A phenylalanine in a helix near the target's C-terminus, next to an aspartate, was the most distinctive residue of the site. The target was a ChrR-like cupin domain-containing protein from Hyphomonas, and the binder was an 86-residue minibinder.

Target sequence: MAKLDDGSFLYAMDDKPWYRFIQNPDDAIRLLHVDETAQQVVFVQRFSADTRHHMHTHHCTAIAYTLSGTWKYDDTEIPEGTLAYEPYKSTHTPMTSDGNVADVLVILTAINKDGRFLELHGEDGESFELNLEVFKLMDSMSPEEFLDFQRAQAGAGGSAD

Starting binder: MSKLLKTLLKNFLRMFSSPKAGNPKKVIGFIAKVYKLPEDVREELEKLFSEYVKKRRGKSLEEKRKILEEYNKKLDEILEKYEKSQ

Folding the sequences together gives this model.
């Protein structure tokens, strides 16, 4: 990372760690920038082969540029070099299939300045919001601290320490 | 800062909707460390979240929604006291 005299930041992607999710180990993100003033988060989403994310609804706008590999929304394939613009209130289920993997650059912007980004729809009819405050908390943690936080959240899934 | 903290804590009340319950004391501990909360506030929050998780066990979705509304109000009260003491 380099900080310039005008306050600009330059990030080498490999200088940023991968944050993993215990409920879906194929859910990995590399958190690049969290900006409360701009109401924006920038990260790389890594999809491992044959993974399916929760269906989610955007409470923001999103730009998703496929850096490598191929992923899809439902039945629509999104190959490397594709820029997807995801409008406010769009709903879809991101996934990979056929052995494909993908790294996707994602920019989320809360256009209503309410810090809202993603509402993840769970199988039990309950939802969870992955918003600015969660990204700020994640950014304050190491990847291992973030795993421990998730284990504390998930409950008696059996990892007794 | 209290606005962001309030929003974060309300989001995490919703996260403890899982029947597996988790460890509210550890979750609040992480949050209290990041936001540098006084020990008395941390203890009140730990108690609140622990009671919330326990109260939701075995409840219908409608009952869980009502419990969430109740505990959002209790959370507001704790945070209002903290704000006034600043």
């Amino acid at each position: 990372m380099a900080k310039l005299d005008d306050g600009s930041f330059l990030y080498a992607m490999d200088d940023k760690p991968w944050y993993r999710f215990i409920q879906n180990p194929d859910d990995a993100i590399r958190l690049l920038h969290v900006d409360e003033t701009a109401q924006q988060v920038v990260f790389v989403q890594r999809f491992s082969a044959d993974t399916r994310h929760h269906m989610h609804t955007h409470h923001c706008t999103a730009i998703a540029y496929t850096l490598s590999g191929t992923w899809k929304y439902d039945d629509t394939e999104i190959p490397e070099g594709t820029l997807a613009y995801e409008p406010y209130k769009s709903t879809h289920t991101p996934m990979t299939s056929d052995g494909n993997v993908a790294d996707v650059l994602v920019i989320l912007t809360a256009i209503n300045k309410d810090g809202r980004f993603l509402e993840l729809h769970g199988e039990d009819g309950e939802s969870f919001e992955l918003n600015l405050e969660v990204f700020k908390l994640m950014d304050s943690m190491s990847p291992e601290e973030f795993l421990d936080f998730q284990r504390a959240q998930a409950g008696a899934g059996g990892s007794a320490d | 800062m209290s606005k962001l903290l309030k929003t974060l804590l309300k989001n995490f009340l919703r996260m403890f909707s899982s029947p597996k319950a988790g460890n509210p004391k550890k979750v609040i501990g992480f949050i209290a460390k990041v936001y540098k909360l006084p020990e008395d506030v941390r203890e009140e929050l730990e108690k609140l979240f622990s009671e919330y998780v326990k109260k939701r066990r075995g409840k219908s979705l409608e009952e869980k929604r009502k419990i969430l509304e109740e505990y959002n109000k209790k959370l507001d009260e704790i945070l209002e006291k903290y704000e006034k003491s600043q």

All structures and statements about binding here came from computation, with nothing measured experimentally. Mutations were always in the binder, and residues numbered above 100 belong to the target. Each variant was compared with the working design, the best found up to that point. The starting binder could not be placed reliably on the target.

The first variant, T7I with F16R, was predicted to destabilize the complex. Helix 1 traded a small polar side chain for a greasy one and an aromatic ring for a positive charge. With placement still uncertain, no contacts could explain the result.

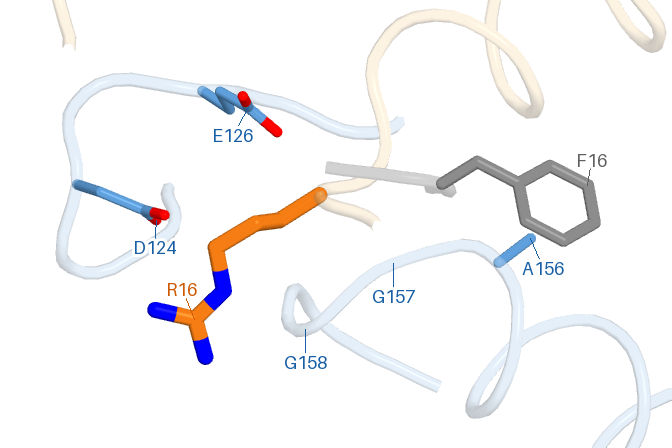
F16R near target Asp124 and Glu126, with the old binder laid onto the new pose, the old side chain gray, the new one orange and target residues blue. Dashes in these pictures mark polar contacts in a single prediction; the text goes by what most predictions agree on, which may be fewer bonds.

Y35F was predicted to destabilize the complex as well. It removed a hydroxyl from helix 2, but neither ring had dependable target contacts to compare.

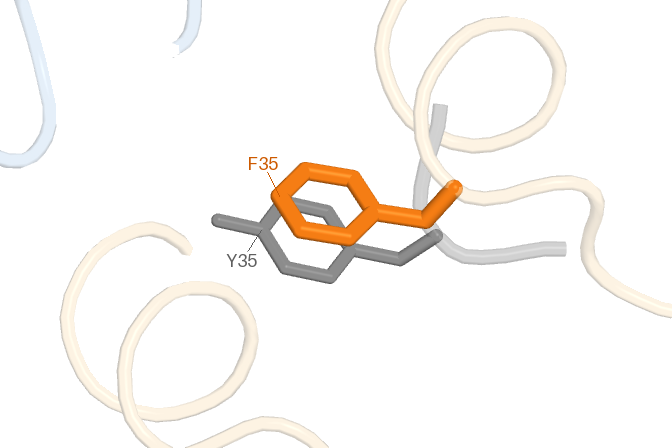
Y35F, with no target residue near enough to draw.

Pairing K26N with V34Y gave a predicted destabilization. Helix 2 lost a charge and gained a bulky ring, and the binding mode stayed unresolved.

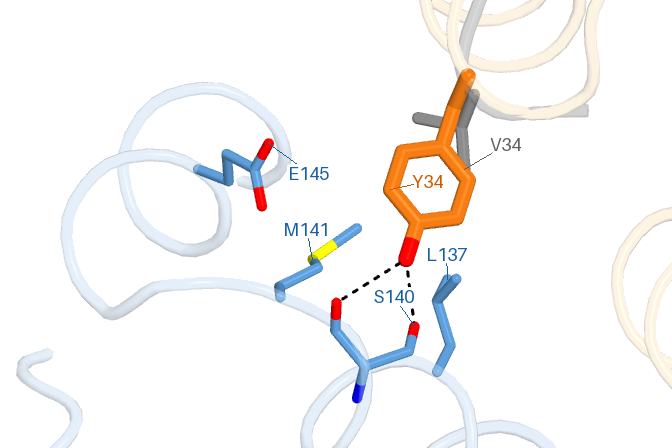
V34Y near target Leu137, Ser140, Met141 and Glu145, with the old binder laid onto the new pose.

V34F left predicted stability about the same. The larger hydrophobic side chain did not settle the binder in place.

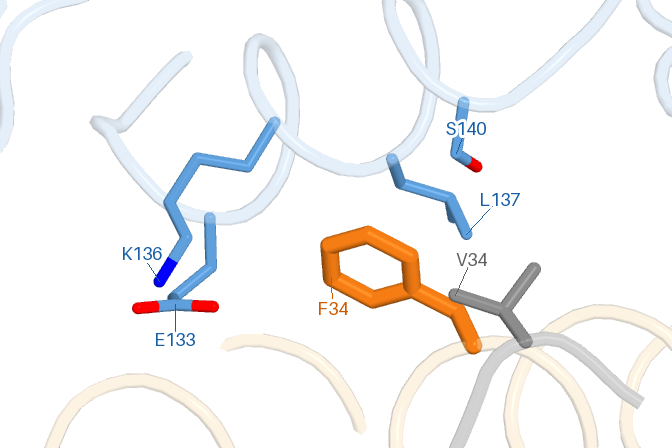
V34F with target Glu133, Lys136, Leu137 and Ser140.

F12Y also made little predicted difference. A hydroxyl on this helix 1 ring brought no reliable pose, and the starting sequence remained the working design.

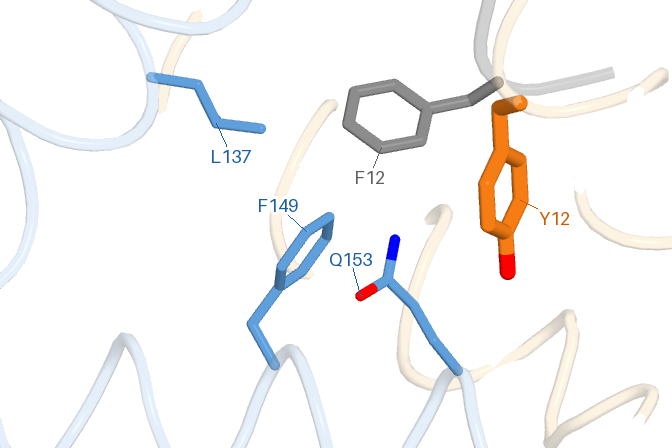
F12Y with target Leu137, Phe149 and Gln153.

F30Y with K64E was predicted to stabilize the complex, and both mutations were carried forward. The binder now had a credible position. Tyr30, in helix 2, lay against Met141, Glu145, Asp148 and Phe149 and hydrogen-bonded to Asp148, a plausible fit for a ring with a polar tip. Glu64, in helix 4, made no lasting contact with the target. Because they arrived together, neither could be credited alone.

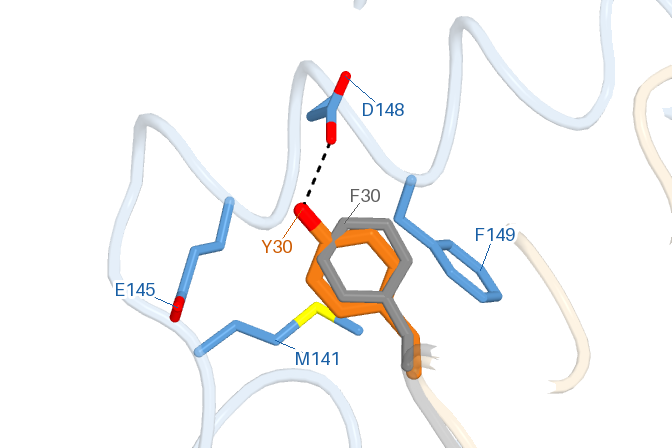
F30Y with target Met141, Glu145, Asp148 and Phe149.

S18L with G22Y was predicted to destabilize the complex severely. Both lay in the loop after helix 1, where Ser18 had no persistent target contact and Gly22 only grazed Ala152 and Gln153. The variant lost its defined pose, perhaps because the loop needed glycine's flexibility or had no room for larger side chains.

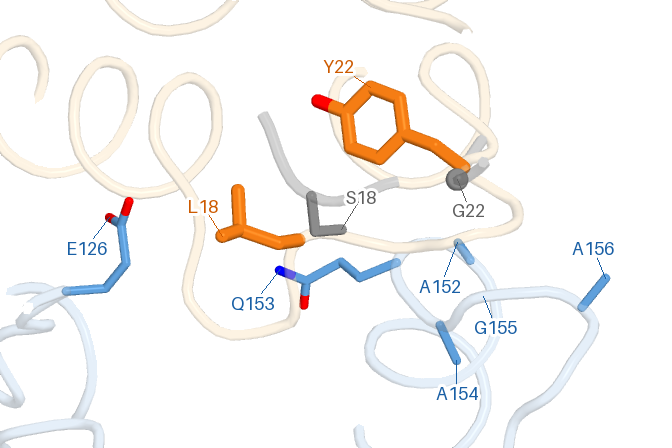
G22Y and S18L with target Glu126 and the stretch from Ala152 to Ala156.

Y35F, tried on the current working design, was predicted to stabilize the complex greatly and was kept. Tyr35 had rested on Glu133 and hydrogen-bonded to it, including to its backbone. Phe35 gave up those bonds but lay against Glu133, Lys136 and Leu137. Meanwhile, the binder's Leu4 left Leu132 and gained a backbone hydrogen bond to Asn131. Without its hydroxyl, the ring may have been free to settle against the leucine and the lysine's carbon chain. The same mutation had been unfavorable earlier, so its benefit apparently depended on a binder that already had a defined position.

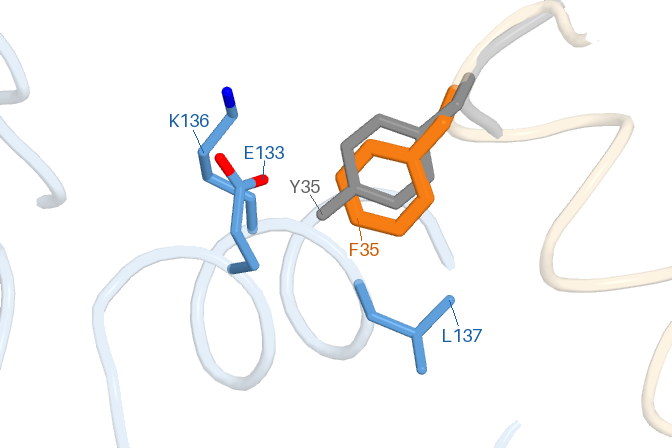
Y35F with target Glu133, Lys136 and Leu137.

A large destabilization was predicted for S2N with M15H. Ser2, near the N-terminus, had hydrogen-bonded to Glu133, and Met15, in helix 1, had touched Phe128 and Gln153. Neither replacement held a target contact. The binder shifted, with Leu4 leaving Gly115 and Asn131 for the target's Glu36 and Lys136, and Asn11 bonding to Glu133. Losing either the serine's bond or the methionine's nonpolar contact could have unseated it.

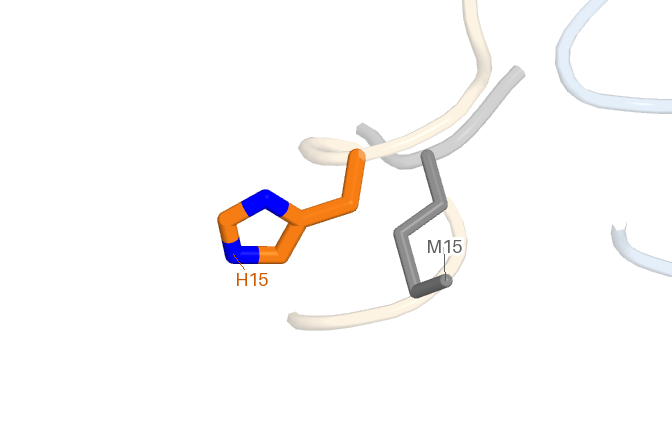
M15H, with the old binder laid onto the new pose and no target residue near enough to draw.

L4G was predicted to stabilize the complex and joined the working design. Leu4, early in helix 1, had pressed against Asp114, Gly115, Asn131 and Glu133. Gly4 kept only the backbone hydrogen bond to Asn131. That mostly polar patch probably suited a greasy side chain poorly, and the backbone seemed to supply the useful interaction.

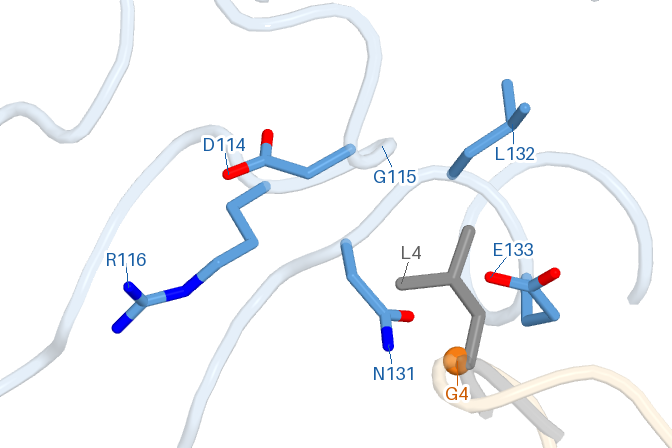
L4G with target Asp114 to Arg116 and Asn131 to Glu133.

Together, F12L and K26Y were predicted to destabilize the complex. Leu12 retained Phe12's contact with Phe149 and backbone bond to Gln153, but lost its packing against Phe128 and Gln153. Tyr26 added Phe149 to Lys26's neighbors, Asp148 and Ala152, but could not keep the salt bridge to Asp148. Elsewhere, Tyr30 switched its hydrogen bond from Asp148 to Glu145, Leu8 left Val134 and Ile31 left Phe149. The cost may have been spread across these changes.

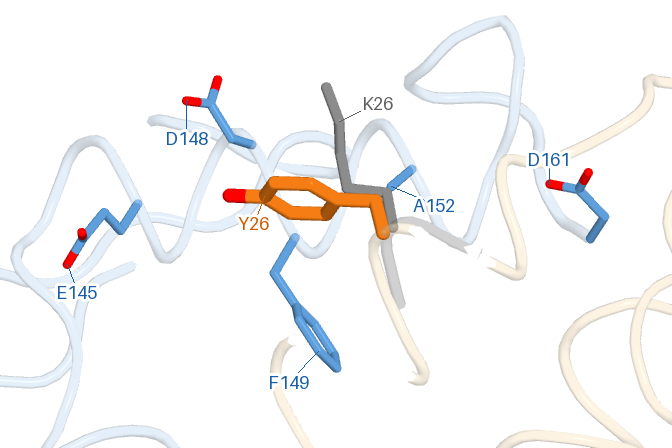
K26Y with target Glu145, Asp148, Phe149 and Ala152.

For F16H, the prediction was a less stable complex. Phe16, in helix 1, had leaned on Gln153, and His16 did the same while adding a hydrogen bond to it. An exposed hydrogen bond competes with water, and this one may not have made up for the smaller, more polar ring.

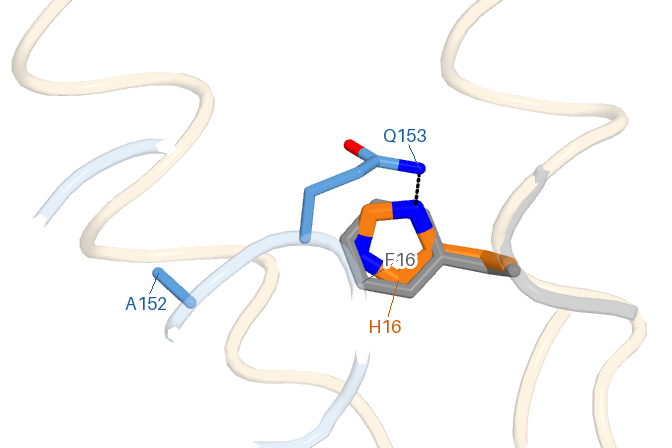
F16H with target Ala152 and Gln153.

N23K with V27K was predicted to destabilize the complex sharply. Asn23, in the loop, had touched Ala152 and formed a backbone-to-backbone hydrogen bond with it. Val27, in helix 2, had nestled among Phe149, Ala152 and Gln153. With both lysines, no reliable pose remained. A long, charged side chain in the valine's largely nonpolar niche was a likely cause, though it was not tested alone.

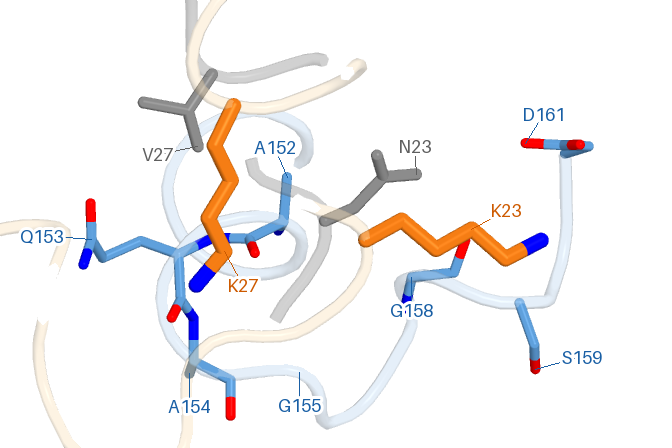
V27K and N23K near target Ala152 to Gly155, with the variant laid onto the earlier design's pose.

F12I left the predicted stability essentially unchanged and was not adopted. Ile12 still touched Gln153 but lost the backbone bond to it, along with Phe128 and Phe149. Leu8 also left Val134, and Ile31 left Leu137. The contacts did not explain this tolerance, which suggested that position 12 did not strictly need a ring.

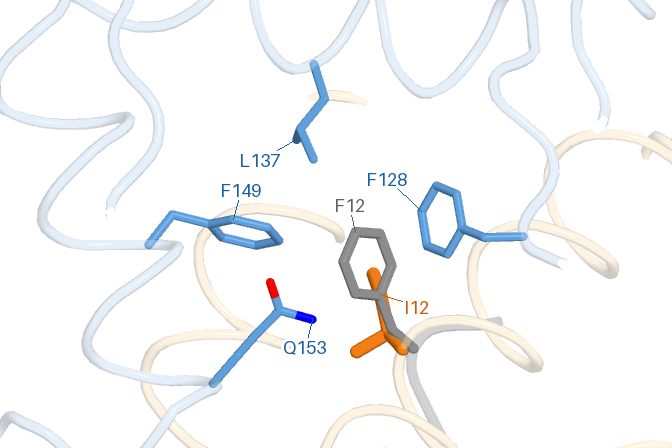
F12I with target Phe128, Leu137, Phe149 and Gln153.

The variant carrying Y30F and V34A was predicted to stabilize the complex and became the working design. Phe30 kept the tyrosine's neighbors, Met141, Glu145, Asp148 and Phe149, without the bond to Asp148. Ala34 still touched Leu137 but, unlike Val34, no longer reached Ser140. Lys26 lost its salt bridge to Asp148, so neither polar link to that aspartate appeared essential. Helix 2 may have seated better with less bulk, but the two mutations' shares were not separated.

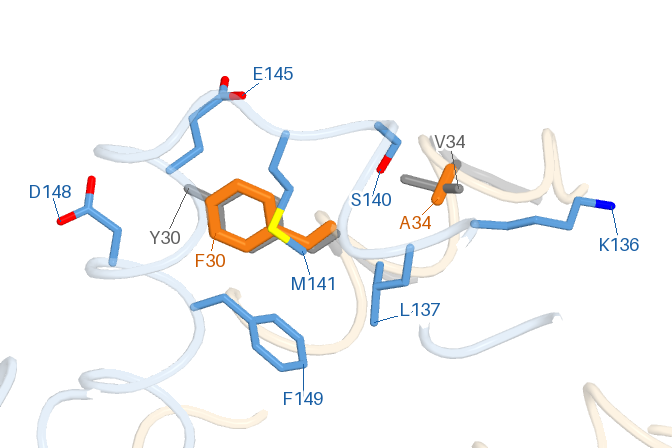
Y30F and V34A with target Leu137, Ser140, Met141, Glu145, Asp148 and Phe149.

G4M with A21M was predicted to destabilize the complex heavily. Gly4 had made the backbone bond to Asn131, while Ala21, in the loop, had no regular target contact. The variant could not be placed with confidence. Methionine may have suited the polar patch poorly, but leucine at position 4 had allowed a defined pose, so the loop mutation may also have mattered.

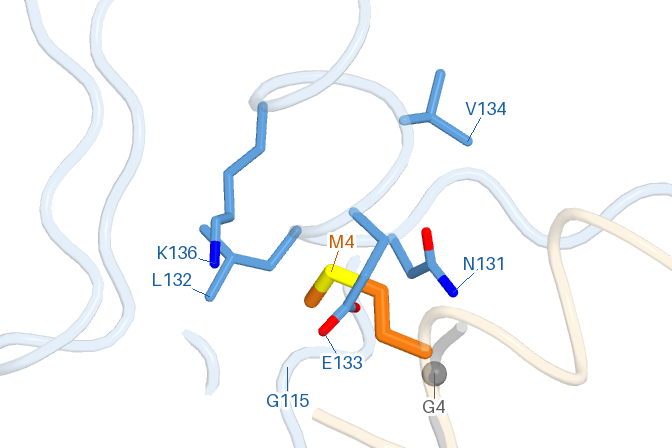
G4M near target Gly115 and Asn131 to Val134, with the variant laid onto the earlier design's pose.

The best design overall carried L4G, V34A, Y35F and K64E, with position 30 back to phenylalanine. It had a confidently modelled interface and was predicted to form a far more stable complex than the start.

Final binder: MSKGLKTLLKNFLRMFSSPKAGNPKKVIGFIAKAFKLPEDVREELEKLFSEYVKKRRGKSLEEERKILEEYNKKLDEILEKYEKSQ

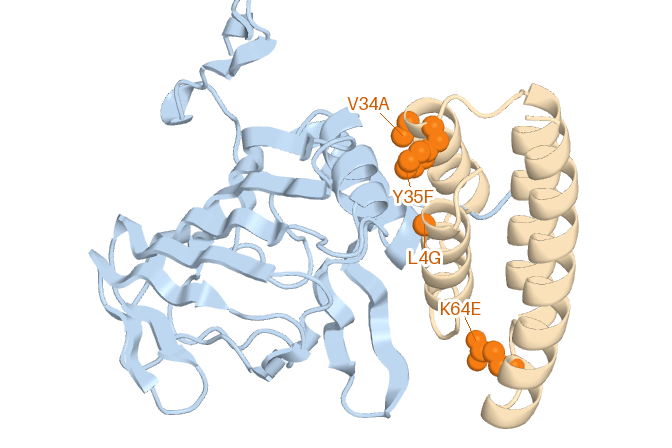
The whole final complex, with the target pale blue, the binder pale orange and side chains that differ from the start as orange spheres.

For this target, the predictions favored a nonpolar face on binder helix 2. Val27, Phe30 and Ile31 gathered around Phe149, while Ile31, Ala34 and Phe35 met Leu137. Once the binder was seated, position 35 did better with a ring lacking a hydroxyl, and a ring at 30 went well with a small residue at 34. On helix 1, hydrophobic Leu8 covered Val134 and Leu137, Met15 met Phe128, and position 16 favored phenylalanine over histidine beside Gln153. Position 12 accepted isoleucine as well as phenylalanine.

Polar links framed this core: Ser2 to Glu133, Arg14 to Glu126 and Ser127, and backbone bonds from Gly4 to Asn131 and Asn23 to Ala152. The predictions favored glycine at position 4 and argued against giving up nonpolar contact for a hydrogen bond. With less certainty, since those mutations came in pairs, they also disfavored charge at position 27, a polar residue at 15 and added bulk in the loop between the two helices.